Designing a nanobody against the Veg protein

The target is Veg, a small protein from bacteria of the phylum Bacillota. The sequence used here may represent a single domain.

Target sequence: MGEREELIRIRSALEKSVGQKVRLTAKKGRKKAVVRHGVIEETFPSIFTVKLDNTIEQLPSSSRRVSYSYTDILTKVIEIAKC

Starting nanobody: QVKLEESGGGLVQAGGSLRLSCAASGRTFSTYDMGWFRQTPGKERELVAAIIASDGAAHYADSVKGRFTISRDNAKSTVYLQMNSLKPEDTAVYYCAAMPLGGADFYWGPGTQVTVSS

Predicted starting complex, target first:
């Protein structure tokens, strides 16, 4: 299966998941994982945005957004699970 | 780091046009995806338009497609939002955003008010 075909499948899955509450796990180096929670907000051709939970570790309440590439999912730099 | 400052907001009659500008300062403007968001009182900021750094692709909310155009000028470190055929429901504070990849928080401008009178 080609990487391009898998990226298309990843993007399609995220497009269908807009509004879904998710847990994002990012590996930071060999030992550390950073866990975040949020809602998939918007998808673009190569990236998507997540509105993070703003109650615990935060910037002003309405501005907590981040973006990731679909390549980050493909290479497992970030893992996403429904919650 | 990057600082953003919006301009071009104001009062306009329905059917009119405005052009918003977002001036960025910082060395890495051309590497950021850039976006425009808007917010009305009591609601969350919503994406209006985004322009992707890697390929220049533009994306729009359904409510503004065909009426708004996002563009960027990397030489001037500026992002624009051309807003045509404005409607009263376009009334909001408009925010420019720089959107770093990899889960870093967005950088936001202070916002500019757009008011569309009927």
């Amino acid at each position: 299966m080609g990487e391009r075909e898998e990226l298309i499948r990843i993007r399609s899955a995220l497009e269908k998941s807009v509004g879904q509450k998710v847990r994002l796990t990012a590996k930071k180096g060999r030992k550390k994982a950073v866990v975040r929670h949020g809602v998939i907000e918007e998808t673009f051709p190569s990236i998507f945005t997540v509105k993070l939970d703003n109650t615990i570790e935060q910037l002003p309440s309405s501005s907590r957004r981040v973006s990731y590439s679909y390549t980050d999912i493909l290479t497992k730099v970030i893992e996403i699970a429904k919650c | 780091q990057v600082k953003l400052e919006e301009s071009g907001g104001g009062l306009v009659q329905a059917g009119g046009s405005l052009r918003l500008s977002c001036a960025a300062s910082g060395r890495t403007f051309s590497t950021y995806d850039m976006g425009w968001f808007r917010q009305t009182p009591g609601k969350e900021r919503e994406l209006v338009a985004a322009i992707i750094a890697s390929d220049g692709a533009a994306h729009y909310a359904d409510s503004v497609k065909g009426r708004f155009t996002i563009s960027r000028d990397n030489a001037k470190s500026t992002v624009y939002l051309q807003m045509n055929s404005l409607k009263p429901e376009d009334t909001a504070v408009y925010y420019c955003a720089a959107m770093p990849l990899g889960g870093a928080d967005f950088y936001w401008g202070p916002g500019t008010q757009v008011t569309v009178s009927s």

The site consists mainly of β-strands and their connecting loops. One part is the target strand running from Arg64 to Ser69, with Arg36 nearby. The other surrounds the target's nonpolar Phe44 and Ile47 and includes the charged Glu42 and Lys51. The nanobody lays its third complementarity-determining region (CDR3) along the strand and meets the second area chiefly with CDR2 and framework residues. Residues are numbered sequentially along each chain, without an antibody numbering scheme.

All structures here are models, and every gain, loss or preservation of binding is computed rather than measured. Each variant is compared with the working design, the best one found up to that point.

The F106W mutation gives a much lower predicted affinity than the starting design. In CDR3, the binder's Phe106 rests against the target's Arg65, Val66 and Ser67. Tryptophan keeps the aromatic character but has a larger ring system, which may not fit against the strand. The variant cannot be placed reliably on the target, so its contacts cannot confirm this.

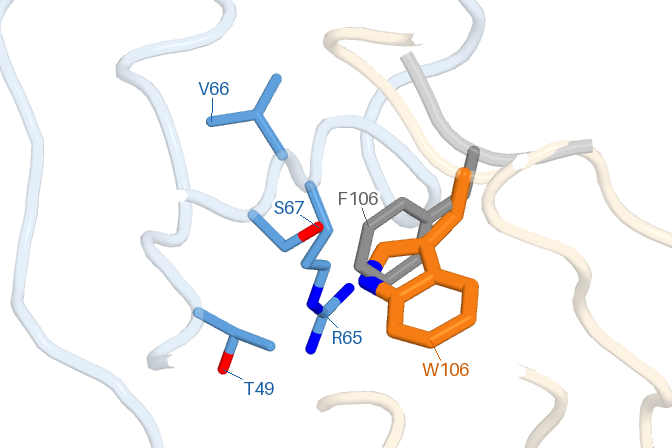
F106W laid onto the earlier design's pose near target Thr49, Arg65, Val66 and Ser67, with the old side chain gray, the new one orange and the target's residues blue. The close-ups each come from a single predicted structure, whose polar contacts are dashed; the description keeps to bonds found in a majority of the models.

G103A, also in CDR3, ranks far worse. The binder's Gly103 uses its backbone to hydrogen-bond with the target's Arg36 and with the backbone of Ser67. With alanine, no dependable binding geometry emerges. Glycine allows close approach and unusual backbone angles, and even a methyl group may interfere with either.

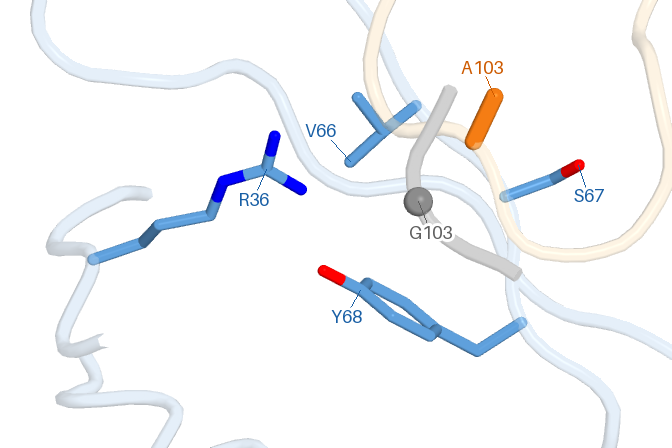
G103A laid onto the earlier design's pose, with target Arg36, Val66, Ser67 and Tyr68.

F106L makes a much poorer predicted binder, with an uncertain position on the target. Leucine is nonpolar like phenylalanine, but it offers a smaller, branched surface to the target's Arg65 to Ser67 stretch. Hydrophobicity alone appears insufficient here.

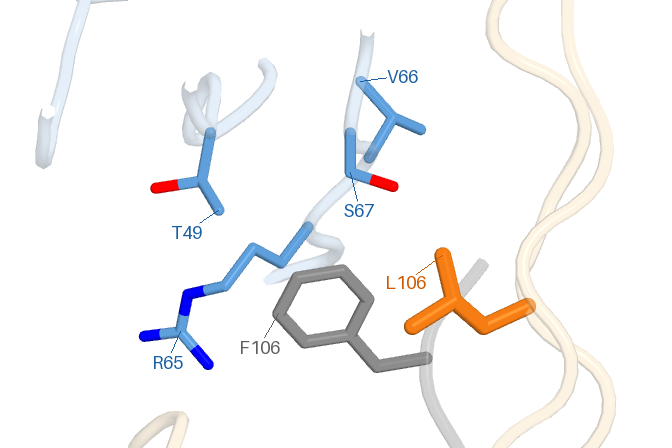
F106L beside target Thr49, Arg65, Val66 and Ser67.

The G103P mutation is predicted to be severely damaging, and it yields no trustworthy model of the complex. Proline restricts the backbone and has no amide hydrogen to donate. Both properties are plausibly unsuited to a residue that engages the target's Arg36 and Ser67 through its main chain.

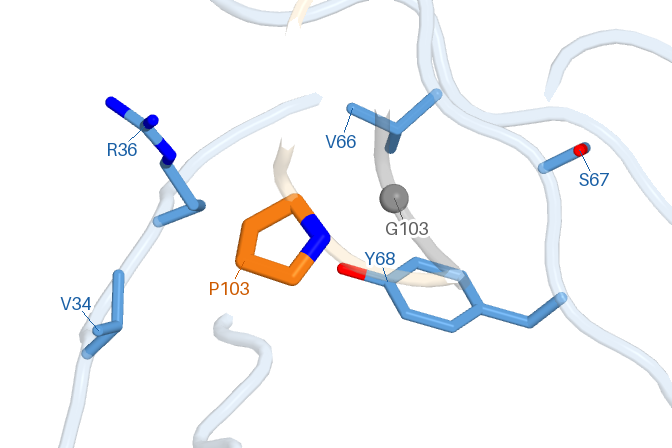
G103P with target Val34, Arg36, Val66, Ser67 and Tyr68.

With G103Y, predicted affinity is far lower. A tyrosine ring could in principle add contact near the target's Tyr68, but the variant finds no convincing placement. Since small, cyclic and aromatic replacements all fare badly, the position probably depends on glycine's flexibility or lack of bulk.

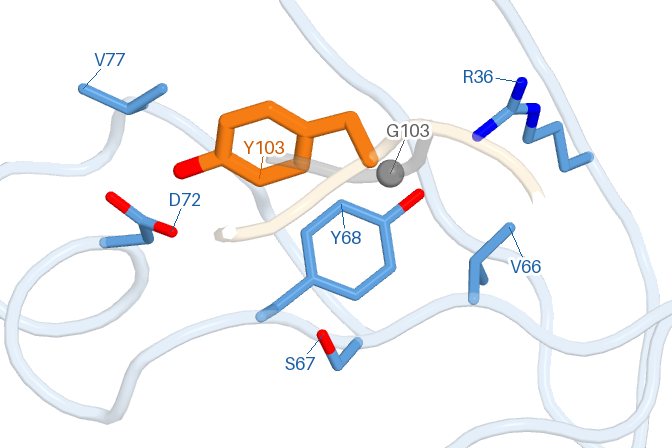
G103Y laid onto the earlier design's pose, with target Arg36, Val66, Ser67, Tyr68, Asp72 and Val77.

F106Q ranks much worse, and its binding mode is unresolved. Glutamine could hydrogen-bond to the polar groups around the target's Arg65 and Ser67, but it gives up the flat surface that phenylalanine presents to them. That exchange appears unfavorable.

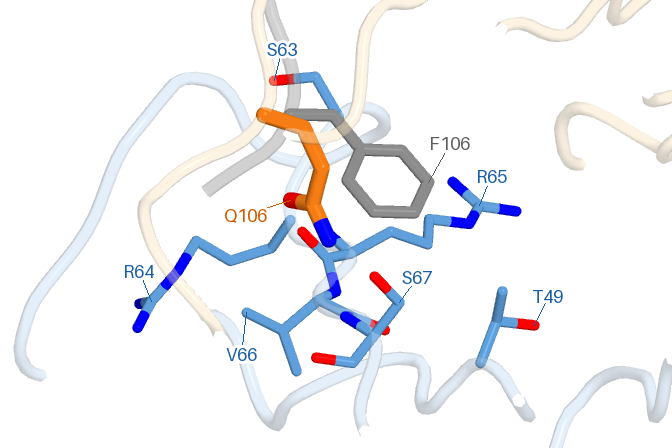
F106Q laid onto the earlier design's pose, with target Thr49 and Ser63 through Ser67.

H59K, in CDR2, is predicted to be advantageous. The binder's His59 hydrogen-bonds to the target's Glu42 and lies against Phe44. Lysine keeps the Phe44 contact, forms a salt bridge with Glu42 and adds a hydrogen bond to the backbone of the target's Thr43. Its chemistry suits this spot: the hydrocarbon stem can cover an aromatic ring, while the tip carries a positive charge that histidine holds only some of the time. These gains seem to outweigh the loss of a hydrogen bond from the binder's Pro100 backbone to the target's Ser67. The H59K variant becomes the working design.

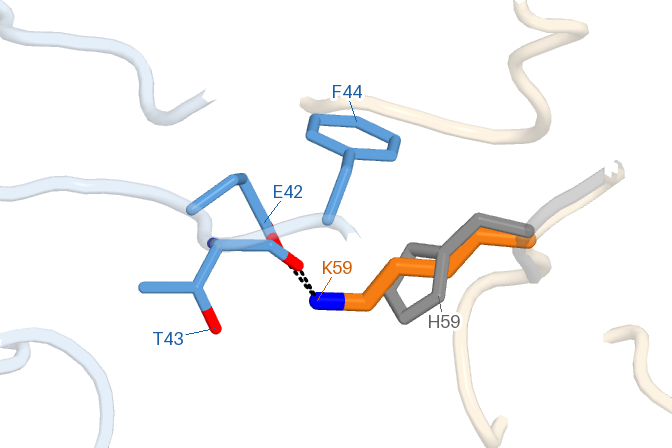
H59K with target Glu42, Thr43 and Phe44.

G102L is a far poorer predicted binder than this working design. The binder's Gly102 makes a backbone-to-backbone hydrogen bond with the target's Ser67, the kind that joins neighboring β-strands. With leucine, the complex cannot be modelled with confidence. A bulky side chain may prevent the two backbones from lying together.

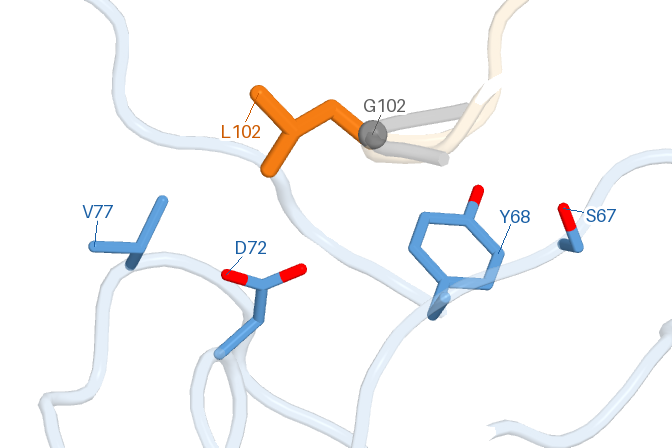
G102L beside target Ser67, Tyr68, Asp72 and Val77.

Predicted affinity is much lower with D33F, in CDR1. In the working design, the binder's Asp33 only grazes the target's Ile47. Phenylalanine reaches the target's Phe44, a chemically reasonable partner, but other contacts disappear. The binder's Ile52 leaves the target's Ile47, and its Leu101 leaves the target's Ser67 and Tyr68. The ring probably crowds an area that is already occupied, gaining local contact at the expense of the wider fit.

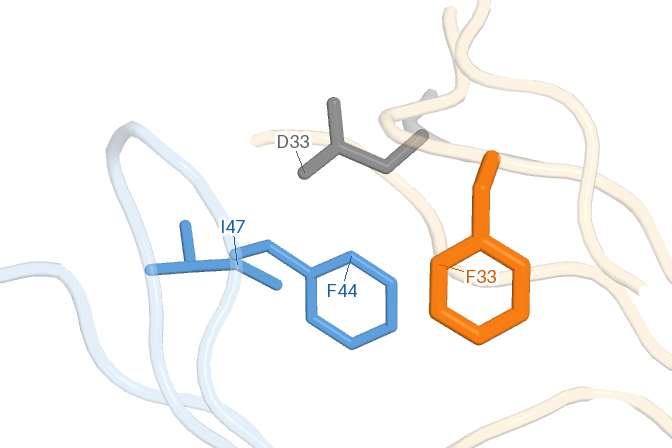
D33F with target Phe44 and Ile47.

G102A ranks far worse. Alanine preserves the backbone hydrogen bond with the target's Ser67, and the binder's Pro100 regains its bond to that residue. The contacts therefore do not explain the loss. A methyl group might strain the loop or crowd the strand without breaking these bonds.

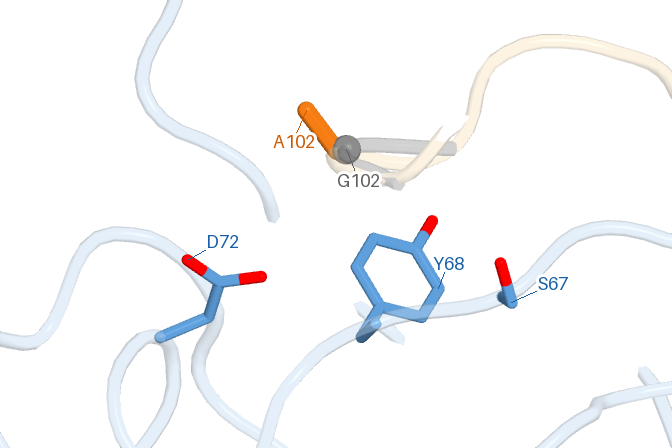
G102A beside target Ser67, Tyr68 and Asp72.

F106N is predicted to be highly damaging. In the working design, the binder's Phe106 touches the target's Thr49, Arg65 and Val66, and its backbone hydrogen-bonds with that of Arg65. Asparagine leaves the nanobody without a well-defined position. Although it could make the same backbone bond, its short polar side chain probably cannot supply the packing that supports it.

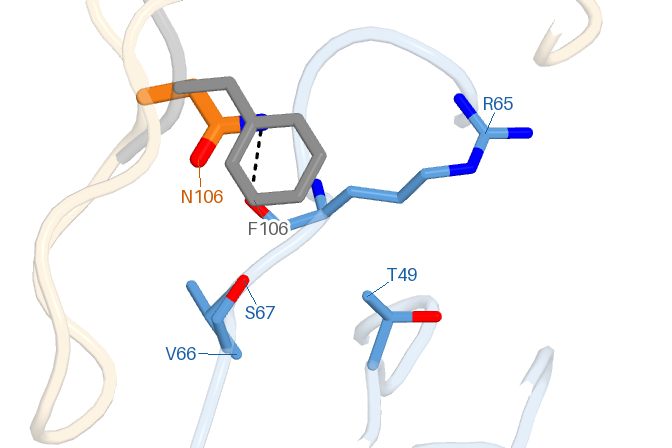
F106N with target Thr49, Arg65, Val66 and Ser67.

D105E gives a higher predicted affinity. The binder's Asp105, in CDR3, forms a salt bridge with the target's Arg64. Glutamate retains that bridge and, being longer by one methylene group, also nestles against Arg64 and the target's Leu52. The extra reach likely lets it combine charge pairing with nonpolar contact, although the binder's Glu44 loses a hydrogen bond to the target's Ser63. The working design now carries both H59K and D105E.

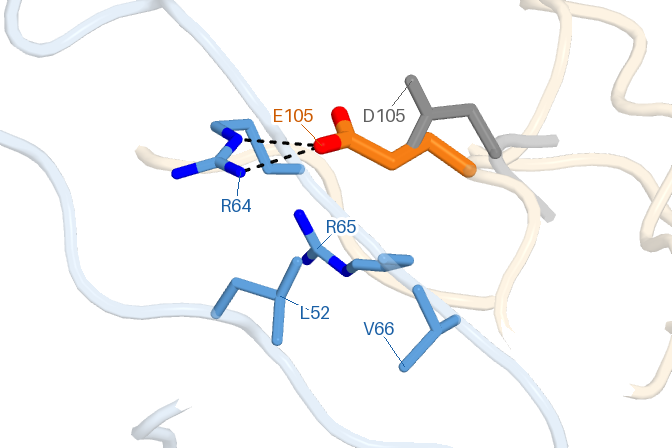
D105E with target Leu52, Arg64, Arg65 and Val66.

The F106A variant is a much poorer predicted binder, and its orientation on the target is uncertain. Alanine removes the ring that covers the target's Thr49, Arg65 and Val66. Taken with the larger, aliphatic and polar replacements, this suggests that the site is sensitive to phenylalanine's particular size and shape.

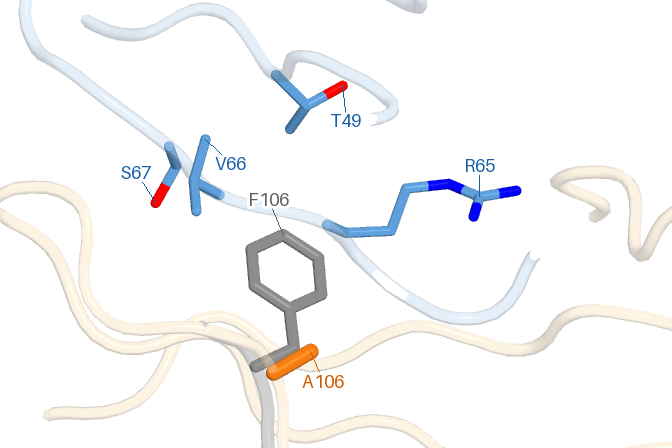
F106A beside target Thr49, Arg65, Val66 and Ser67.

G102A, now made in the design containing Glu105, ranks worse, by a smaller margin than before. The backbone bond to the target's Ser67 again survives, and that serine gains a hydrogen bond from the binder's Pro100 and contact with its Phe106. These additions do not account for the outcome, but the result in both backgrounds supports a preference for glycine.

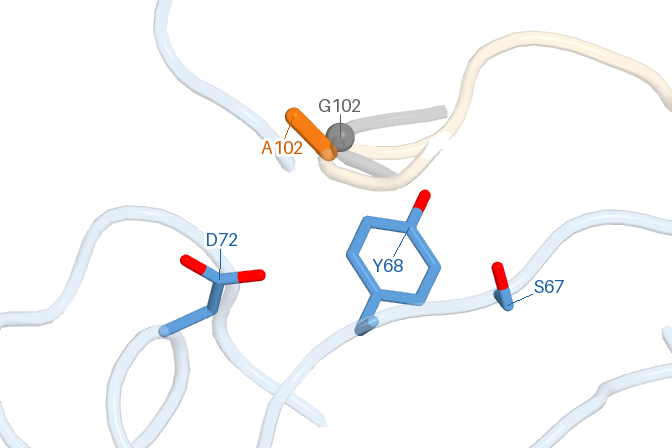
G102A in the Glu105 background, with target Ser67, Tyr68 and Asp72.

L101Q is predicted to be tolerated, leaving the rank about the same. The binder's Leu101, in CDR3, contacts the target's Ile47, Ser67 and Tyr68, whereas glutamine keeps only Ile47. Meanwhile the binder's Pro100 hydrogen-bonds to Ser67 and its Phe106 comes into contact with it, which may compensate. The position can evidently accept a polar side chain of similar size, but with no clear gain the working design keeps leucine.

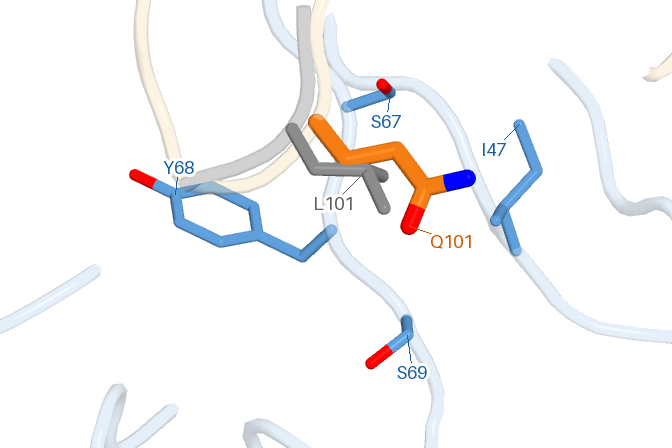
L101Q with target Ile47, Ser67, Tyr68 and Ser69.

M99L brings a far lower predicted affinity. The binder's Met99, in CDR3, makes only slight contact with the target's Thr49 and Ser67, yet leucine leaves no credible arrangement of the complex. Methionine is unbranched and flexible, so it may fit a narrow space, or support the loop, in a way that a branched side chain cannot.

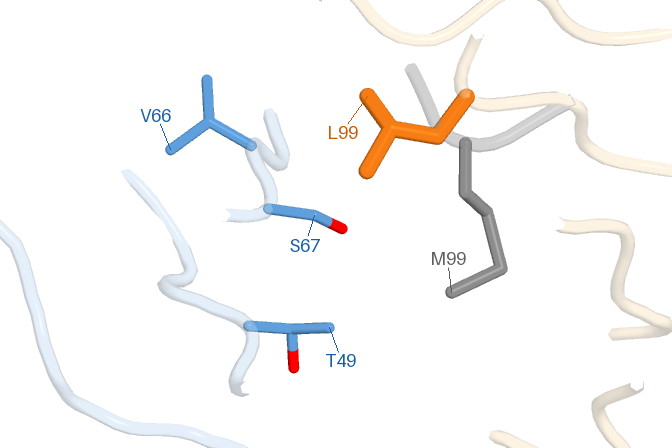
M99L laid onto the earlier design's pose, with target Thr49, Val66 and Ser67.

M99I ranks much worse. Isoleucine merely brushes the target's Ile47 and Ser67, while the surrounding contacts shift. The binder's Pro100 gains a hydrogen bond to the target's Ser67 and its Glu105 meets the target's Val66. However, the binder's Ile52 and Leu101 both lose the target's Ile47, and Leu101 also loses Ser67. This fits the idea that Met99 helps position its neighbors and that branching disturbs them.

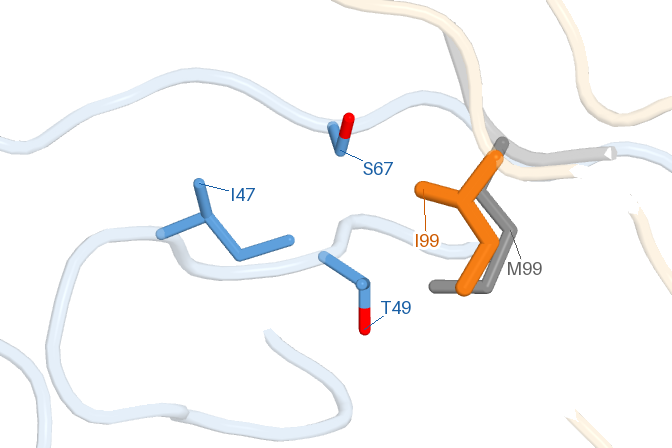
M99I with target Ile47, Thr49 and Ser67.

The best design overall is the starting nanobody with H59K and D105E. It ranks far better than the start, and its modelled interface is moderately confident.

Final nanobody: QVKLEESGGGLVQAGGSLRLSCAASGRTFSTYDMGWFRQTPGKERELVAAIIASDGAAKYADSVKGRFTISRDNAKSTVYLQMNSLKPEDTAVYYCAAMPLGGAEFYWGPGTQVTVSS

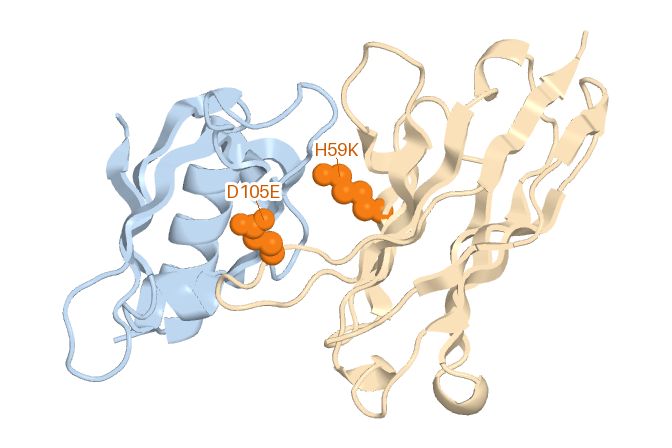
The final complex, with the target pale blue, the binder pale orange and the side chains at the H59K and D105E positions as orange spheres.

For this target, the predictions favor a CDR3 that lies closely along the Arg64 to Ser69 strand. Glycine is preferred at binder positions 102 and 103, whose backbones bond to the target's Ser67 and Arg36, respectively. Position 106 favors phenylalanine over the target's Thr49, Arg65 and Val66, and position 99 favors unbranched methionine despite its slight direct contact. Position 101, beside the target's Ile47, accepts leucine or glutamine.

The predicted gains come from long charged side chains that both pair with an opposite charge and cover nearby nonpolar surface: binder Lys59 at the target's Glu42 and Phe44, and binder Glu105 at the target's Arg64 and Leu52. The model also retains binder Ala50 and Ile52 against the target's Phe44 and a salt bridge from binder Glu44 to the target's Lys51, though these positions are untested. The predictions argue against adding side chains to the two glycines, replacing Phe106, introducing branching at position 99 or placing a bulky ring at position 33.